Interviewer: What is the target?

Designer: A B30.2/SPRY domain-containing protein from a bilaterian animal, possibly just one domain of it.

Interviewer: And the site?

Designer: A patch of surface loops, which a 90-residue minibinder meets with its second and third helices. All structures and binding effects here are computed, and none has been tested experimentally.

Interviewer: The target sequence is: MGQKVPGGIKTVDMRDPAFRPLKLELQALDCTKPARLDMLLDMPPAAPEVQVQHSWNNDDRSLNIFVKEDNKLVFHRHPVAQSTDAIRGRVGYTRGLHVWEISWAMRQRGTHAVVGVATGDAPLHSVGYTALVGNNHESWGWDLGRNKLYHDGKNQPGKTYPAFLEPDETFIVPDSFLVVLDMDEGTLSFIVDGQYLGVAFRGLKGKKLYPVVSAVWGHCEIRIRYINGLDPPHTLREPPRRCHVSWGTACGHAPGV

The starting binder is: GEEDFSEENQERIRRLRELKAEAQRKLDEGDPGSLQEMKAEMEQEVREEIEDLWENEEDEEIADRVTRILWRILIEAADMIQAHADEDNN

Each candidate is compared with the best design so far. The first is Glu2Thr, at a binder loop residue with no stable target contact. Is that a gain or a loss?

Designer: Seemingly a wash in the predictions, so the starting design stays. Thr2 only grazes target Pro6, probably too lightly to matter.

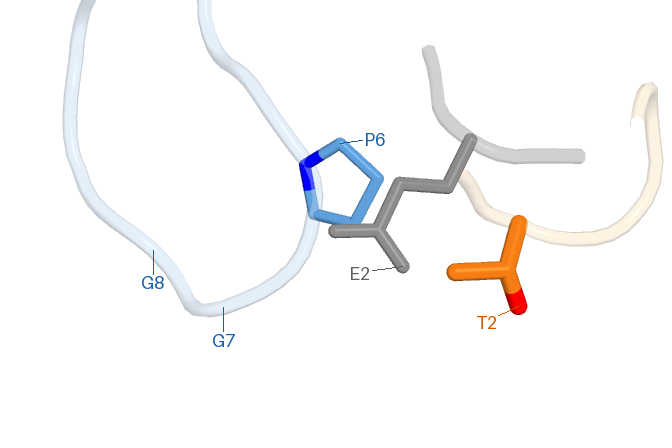
Glu2Thr near target Pro6, Gly7 and Gly8, with the old side chain gray, the new one orange and target residues blue. Throughout, dashed lines are the polar contacts of just the one model drawn; the description keeps to bonds found in a majority of the models.

Interviewer: In helix 2, Arg47 lies against target Trp217 and Gly218, hydrogen-bonding to the latter's backbone. In helix 3, Trp71 contacts target Met106, Arg107, Gly110 and Trp217 and bonds to the Met106 backbone. Say we make Arg47Glu/Trp71Asn. Gain, loss or no real change?

Designer: A large predicted gain, and both mutations carry forward. Glu47 keeps the Trp217 contact and the Gly218 bond, while Asn71 merely brushes Met106 and Gly110. Binder Gln36 loses its backbone hydrogen bond to target Gln82. Thinner contacts don't explain a gain. Shedding bulk may let the helices settle better, but neither mutation can be credited alone.

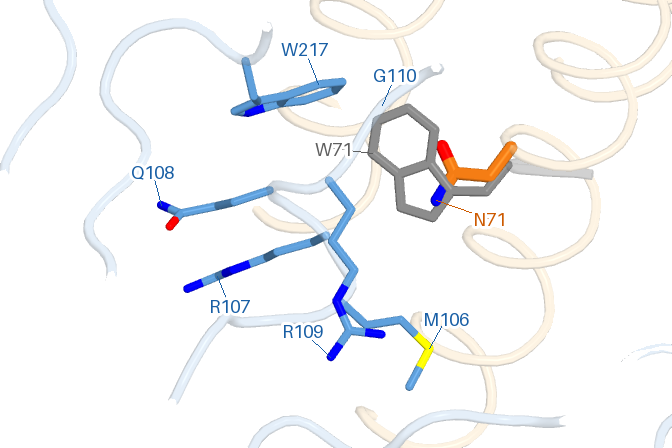
Trp71Asn beside target Met106, Arg107, Gly110 and Trp217.

Interviewer: Lys39, in helix 2, skims target Tyr129, and Ile75, in helix 3, rests on target Gly145 and Arg146. How would affinity compare with Lys39Tyr/Ile75Arg?

Designer: Predicted affinity is far lower, so we keep neither. No reliable bound arrangement emerges. An arginine beside target Arg146 could be repelled, though Tyr39 may also contribute.

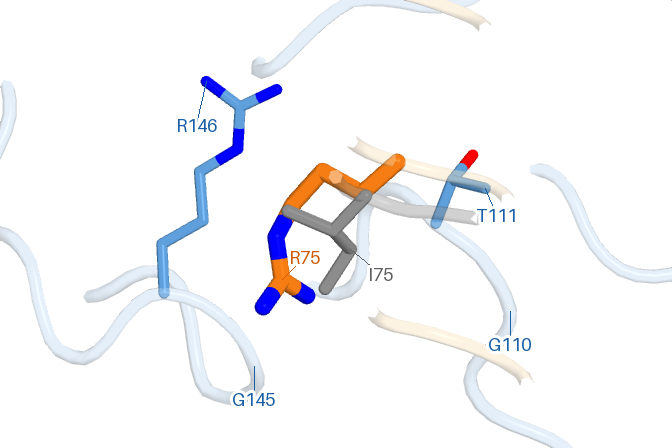
Ile75Arg with target Gly110, Thr111, Gly145 and Arg146.

Interviewer: Glu47 holds target Trp217 and the Gly218 backbone, and Asn71 lightly meets target Met106 and Gly110. If I introduce Glu47Gln/Asn71Ile, does binding go down?

Designer: Yes, predicted binding drops, and the pair is discarded. Gln47 stays on Trp217 without the Gly218 bond, and Ile71 just grazes Gly110. Isoleucine's branched, nonpolar side chain may fit poorly near the exposed backbone there, but the two effects can't be separated.

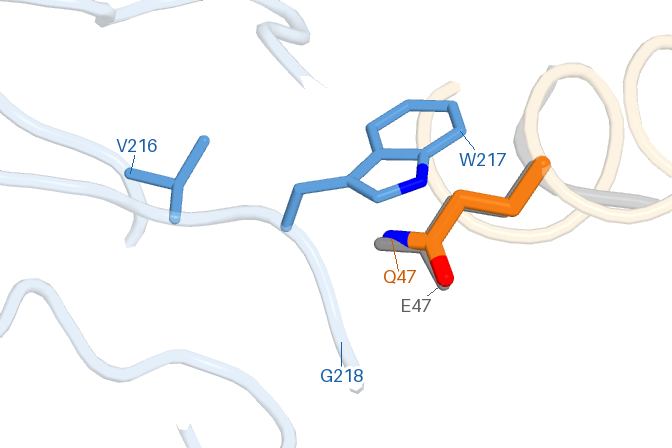
Glu47Gln near target Val216, Trp217 and Gly218.

Interviewer: Glu43, in helix 2, hydrogen-bonds to target Thr111 and leans on target Tyr129. What does Glu43Pro do to recognition?

Designer: Recognition is predicted to suffer badly, so Glu43 stays. The binder finds no convincing placement. Proline lacks the backbone NH a helix needs, so it probably distorts helix 2 right at the interface.

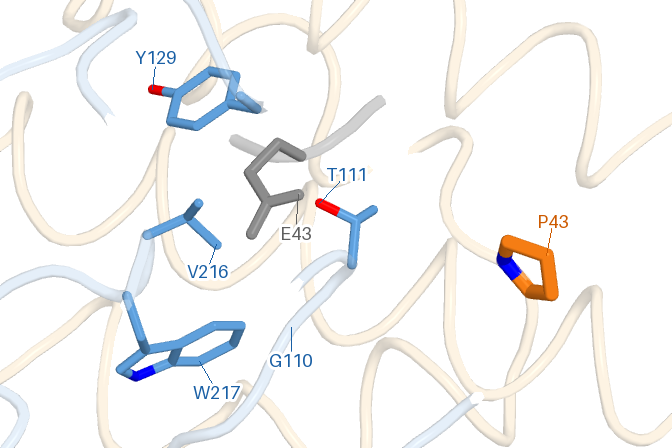
Glu43Pro laid onto the earlier design's pose, with target Thr111, Tyr129, Val216 and Trp217.

Interviewer: Ala78, in helix 3, touches target Thr111. Would you call Ala78His a gain or a loss?

Designer: Seemingly a gain, by the predictions, and it joins the best design so far. His78 keeps Thr111 and reaches target His112, while binder Ile50 regains contact with target Arg107. The ring likely fills space that a methyl group leaves empty.

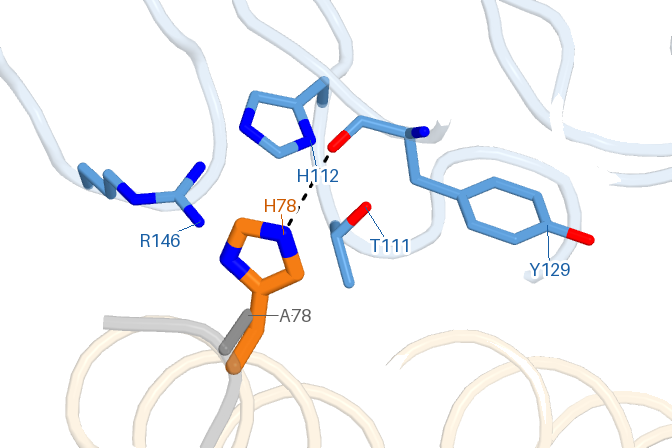
Ala78His among target Thr111, His112, Tyr129 and Arg146.

Interviewer: In this design, Glu47 simply rests on target Trp217. Say we reverse its charge with Glu47Lys. Any real change?

Designer: No real change is predicted, so Glu47 remains. Lys47 also lies on Trp217, while binder Glu43 trades target Thr111 and Tyr129 for Trp217. The side chain's carbon stem may matter more here than its charge.

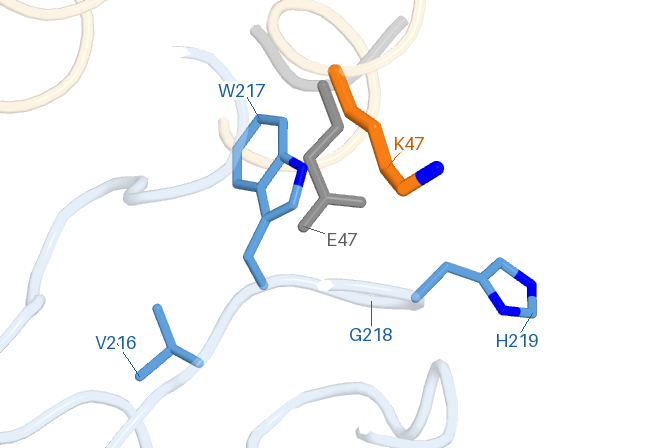
Glu47Lys beside target Val216, Trp217, Gly218 and His219.

Interviewer: Ile50, in helix 2, spans target Arg107 and Trp217, and Ile75 covers target Gly145 and Arg146. Imagine a version differing only by Ile50Leu/Ile75Met. How does its affinity compare?

Designer: Its computed affinity is lower, and both isoleucines stay. Leu50 keeps Trp217 but loses Arg107, Met75 keeps the same partners, and binder Arg17 picks up target Pro6. All these replacements preserve hydrophobicity, so shape is the likely issue, at either position or both.

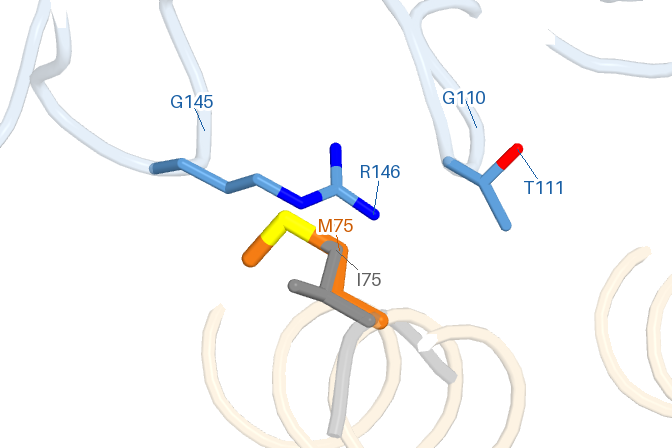
Ile75Met with target Gly110, Thr111, Gly145 and Arg146.

Interviewer: Glu43 has its Thr111 bond and Tyr129 contact on the target, while Glu76, in helix 3, hardly reaches target Ile9. Does binding go down with Glu43Asp/Glu76Leu?

Designer: Yes, it falls sharply in the model, and neither is kept. Asp43 retains Tyr129 but not the Thr111 bond, and Leu76 makes no lasting contact. Binder Ile75 gains Thr111, but binder Ile50, Leu74 and His78 lose target Arg107, Gly110 and His112, respectively. Aspartate may be too short and too poor a helix former, though Leu76 could share the blame.

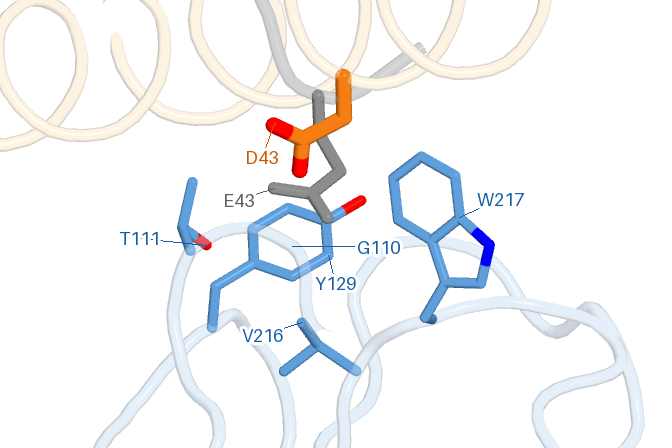
Glu43Asp near target Thr111, Tyr129, Val216 and Trp217.

Interviewer: Arg17, in helix 1, has no consistent target partner. How does Arg17Met affect recognition?

Designer: Predicted recognition looks essentially the same, so Arg17 stays. Met17 settles against target Pro6, but a hydrophobic contact this peripheral apparently adds little.

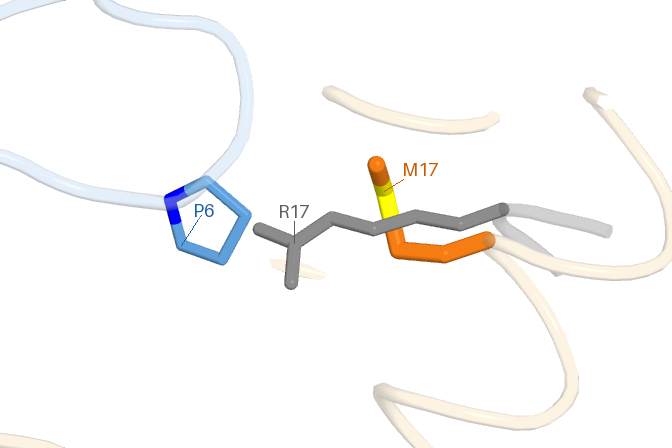
Arg17Met next to target Pro6.

Interviewer: Glu2, in its loop, now grazes target Pro6. Is Glu2Asp a gain or a loss?

Designer: Seemingly neither, as modelled, and it isn't adopted. Asp2 has no stable target contact. As with threonine, the result suggests this position contributes little.

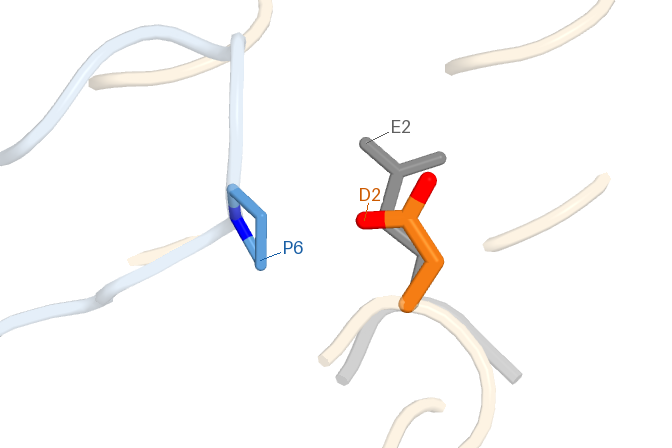
Glu2Asp near target Pro6.

Interviewer: Thr67, in helix 3, sits against target Arg107. Say we put in Thr67Trp. Gain, loss or no real change?

Designer: A large predicted loss, so Thr67 stays. Trp67 touches both Arg107 and target Met106, and binder Arg68 gains a salt bridge to target Asp13. But Arg68 leaves Met106, and binder Asn71 loses the hydrogen bond it makes to the Met106 backbone in the best design so far. The bulky indole probably crowds its neighbours off this loop.

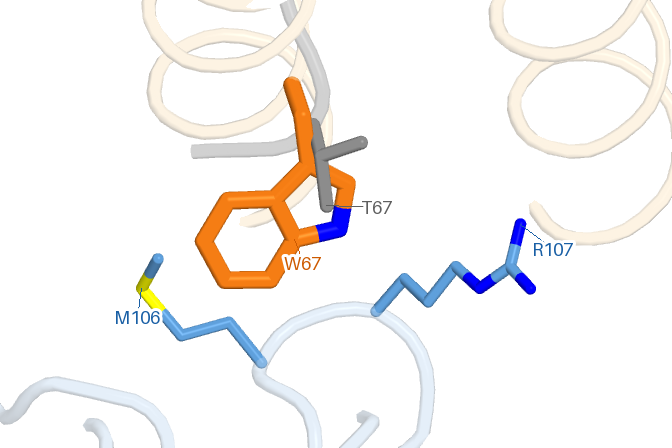
Thr67Trp against target Met106 and Arg107.

Interviewer: Ile50 lies across target Arg107 and Trp217, and Asp79, in helix 3, forms a salt bridge with target Arg146. How would affinity compare with Ile50Asp/Asp79Lys?

Designer: Much lower predicted affinity, with no dependable binding arrangement, so both are dropped. Asp50 puts a charge where a hydrophobic side chain sat, and Lys79 turns an attraction to Arg146 into a likely repulsion. Either could be responsible.

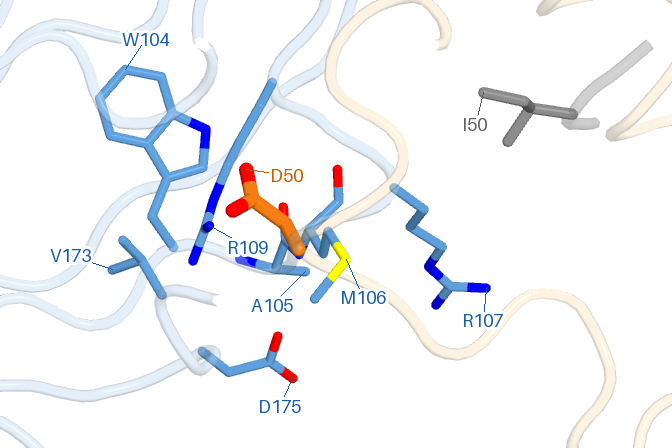
Ile50Asp laid onto the earlier design's pose, with target Trp104, Met106, Arg107 and Arg109.

Interviewer: Ile50 has those same partners, and Leu74, in helix 3, covers target Gly110 and Thr111. If I introduce Ile50Val/Leu74Asn, does binding go down?

Designer: No, predicted binding holds steady, and the best design so far stands. Val50 keeps Arg107 and Trp217, perhaps because it branches at the beta carbon like isoleucine. Asn74 keeps only Thr111. Elsewhere in the binder, Val46 meets target Trp217, Glu47 bonds to the target's Gly218 backbone and Asn71 meets Gly110, while Arg68 and Asn71 lose their holds on target Met106. These shifts may cancel out.

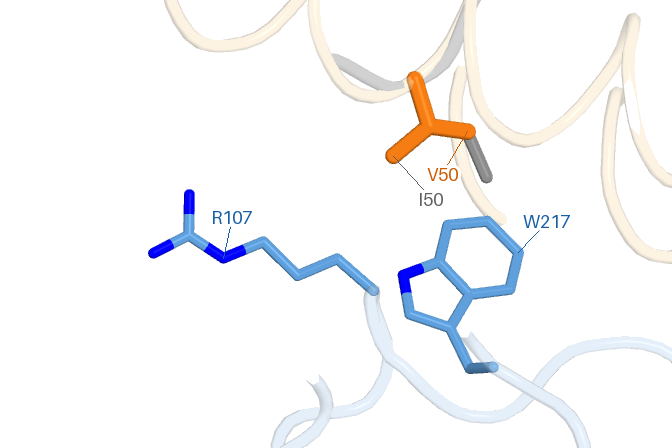
Ile50Val between target Arg107 and Trp217.

Interviewer: His78 nestles against target Thr111 and His112. What is the effect of His78Gln on recognition?

Designer: Recognition suffers greatly in the prediction, so His78 stays. Gln78 keeps Thr111 but loses His112. Binder Leu74 also loses target Gly110, while Ile75 gains Thr111. A flexible amide probably can't replace the flat ring's fit. Since only this residue changes, the case for histidine is fairly direct.

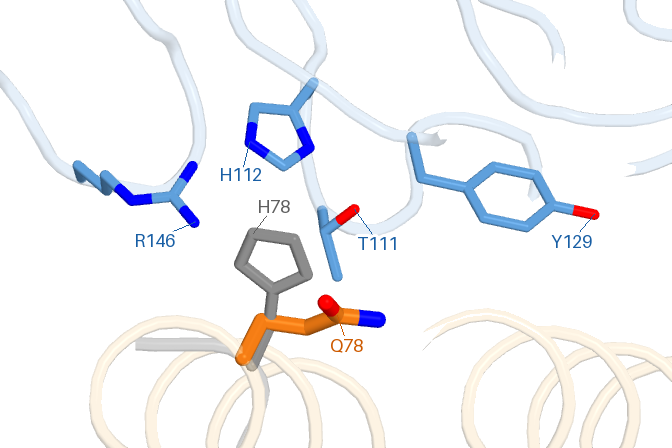
His78Gln among target Thr111, His112, Tyr129 and Arg146.

Interviewer: Back to Glu43, with its hydrogen bond to target Thr111 and its contact with target Tyr129. Is Glu43Phe a gain or a loss?

Designer: Seemingly a gain in computed binding, and it carries forward. Phe43 gives up the hydrogen bond but contacts target Thr111, Tyr129, Val216 and Trp217. Burying a ring in this largely hydrophobic, aromatic cluster probably outweighs the lost bond.

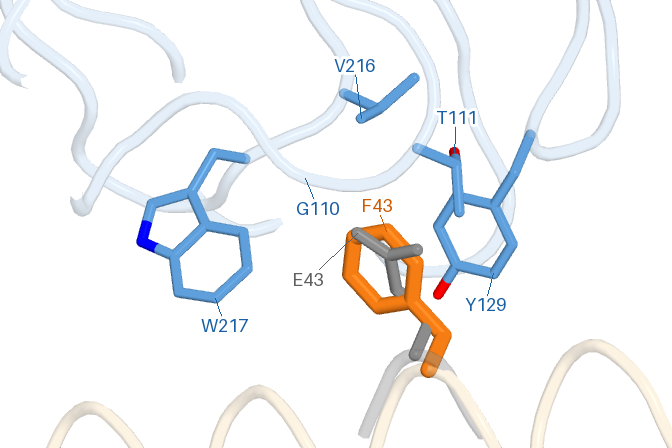
Glu43Phe with target Thr111, Tyr129, Val216 and Trp217.

Interviewer: Ala40, in helix 2, now touches target Gln82, and Arg72, in helix 3, touches target Ile9. Say we make Ala40Arg/Arg72His. Gain, loss or no real change?

Designer: No real change is expected, and neither is adopted. Arg40 still meets Gln82, and His72 still meets Ile9. These positions probably lie at the rim, with room for different side chains.

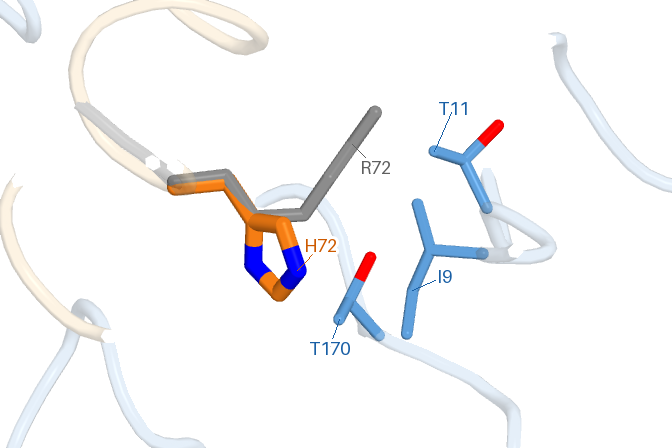
Arg72His near target Ile9, Thr11 and Thr170.

Interviewer: Which design is best overall?

Designer: The one carrying Glu43Phe/Arg47Glu/Trp71Asn/Ala78His. It is predicted to bind far better than the start, with a confidently modelled interface. Its sequence is: GEEDFSEENQERIRRLRELKAEAQRKLDEGDPGSLQEMKAEMFQEVEEEIEDLWENEEDEEIADRVTRILNRILIEAHDMIQAHADEDNN

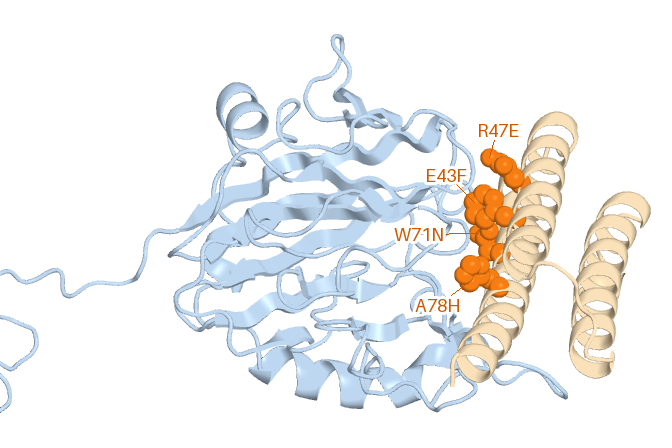
The final complex, with the target pale blue, the binder pale orange and side chains that differ from the start as orange spheres.

Interviewer: So what does this target want from a binder?

Designer: The predictions favor well-fitted rings at two binder positions. Phe43 sits among target Thr111, Tyr129, Val216 and Trp217. His78 lies against target Thr111, His112 and Tyr129, and in the final model also hydrogen-bonds to the Tyr129 backbone.

Along the target's Met106 and Arg107 loop, they favor modest side chains: Thr67, and Asn71, which bonds to the Met106 backbone, though its benefit appears only together with Glu47. Binder Trp54 and Arg68 add packing on that loop. Position 47 accepts either charge against target Trp217, and position 50 seems to suit a beta-branched hydrophobic residue. Ile75 and the acidic Asp79 complement target Arg146, although both are changed only in paired mutations.

The predictions argue against proline at 43, tryptophan at 67 and glutamine at 78. Less certainly, they argue against aspartate at 43 or 50 and positive charge facing target Arg146. The mutations at binder positions 2, 17, 40 and 72 make little predicted difference.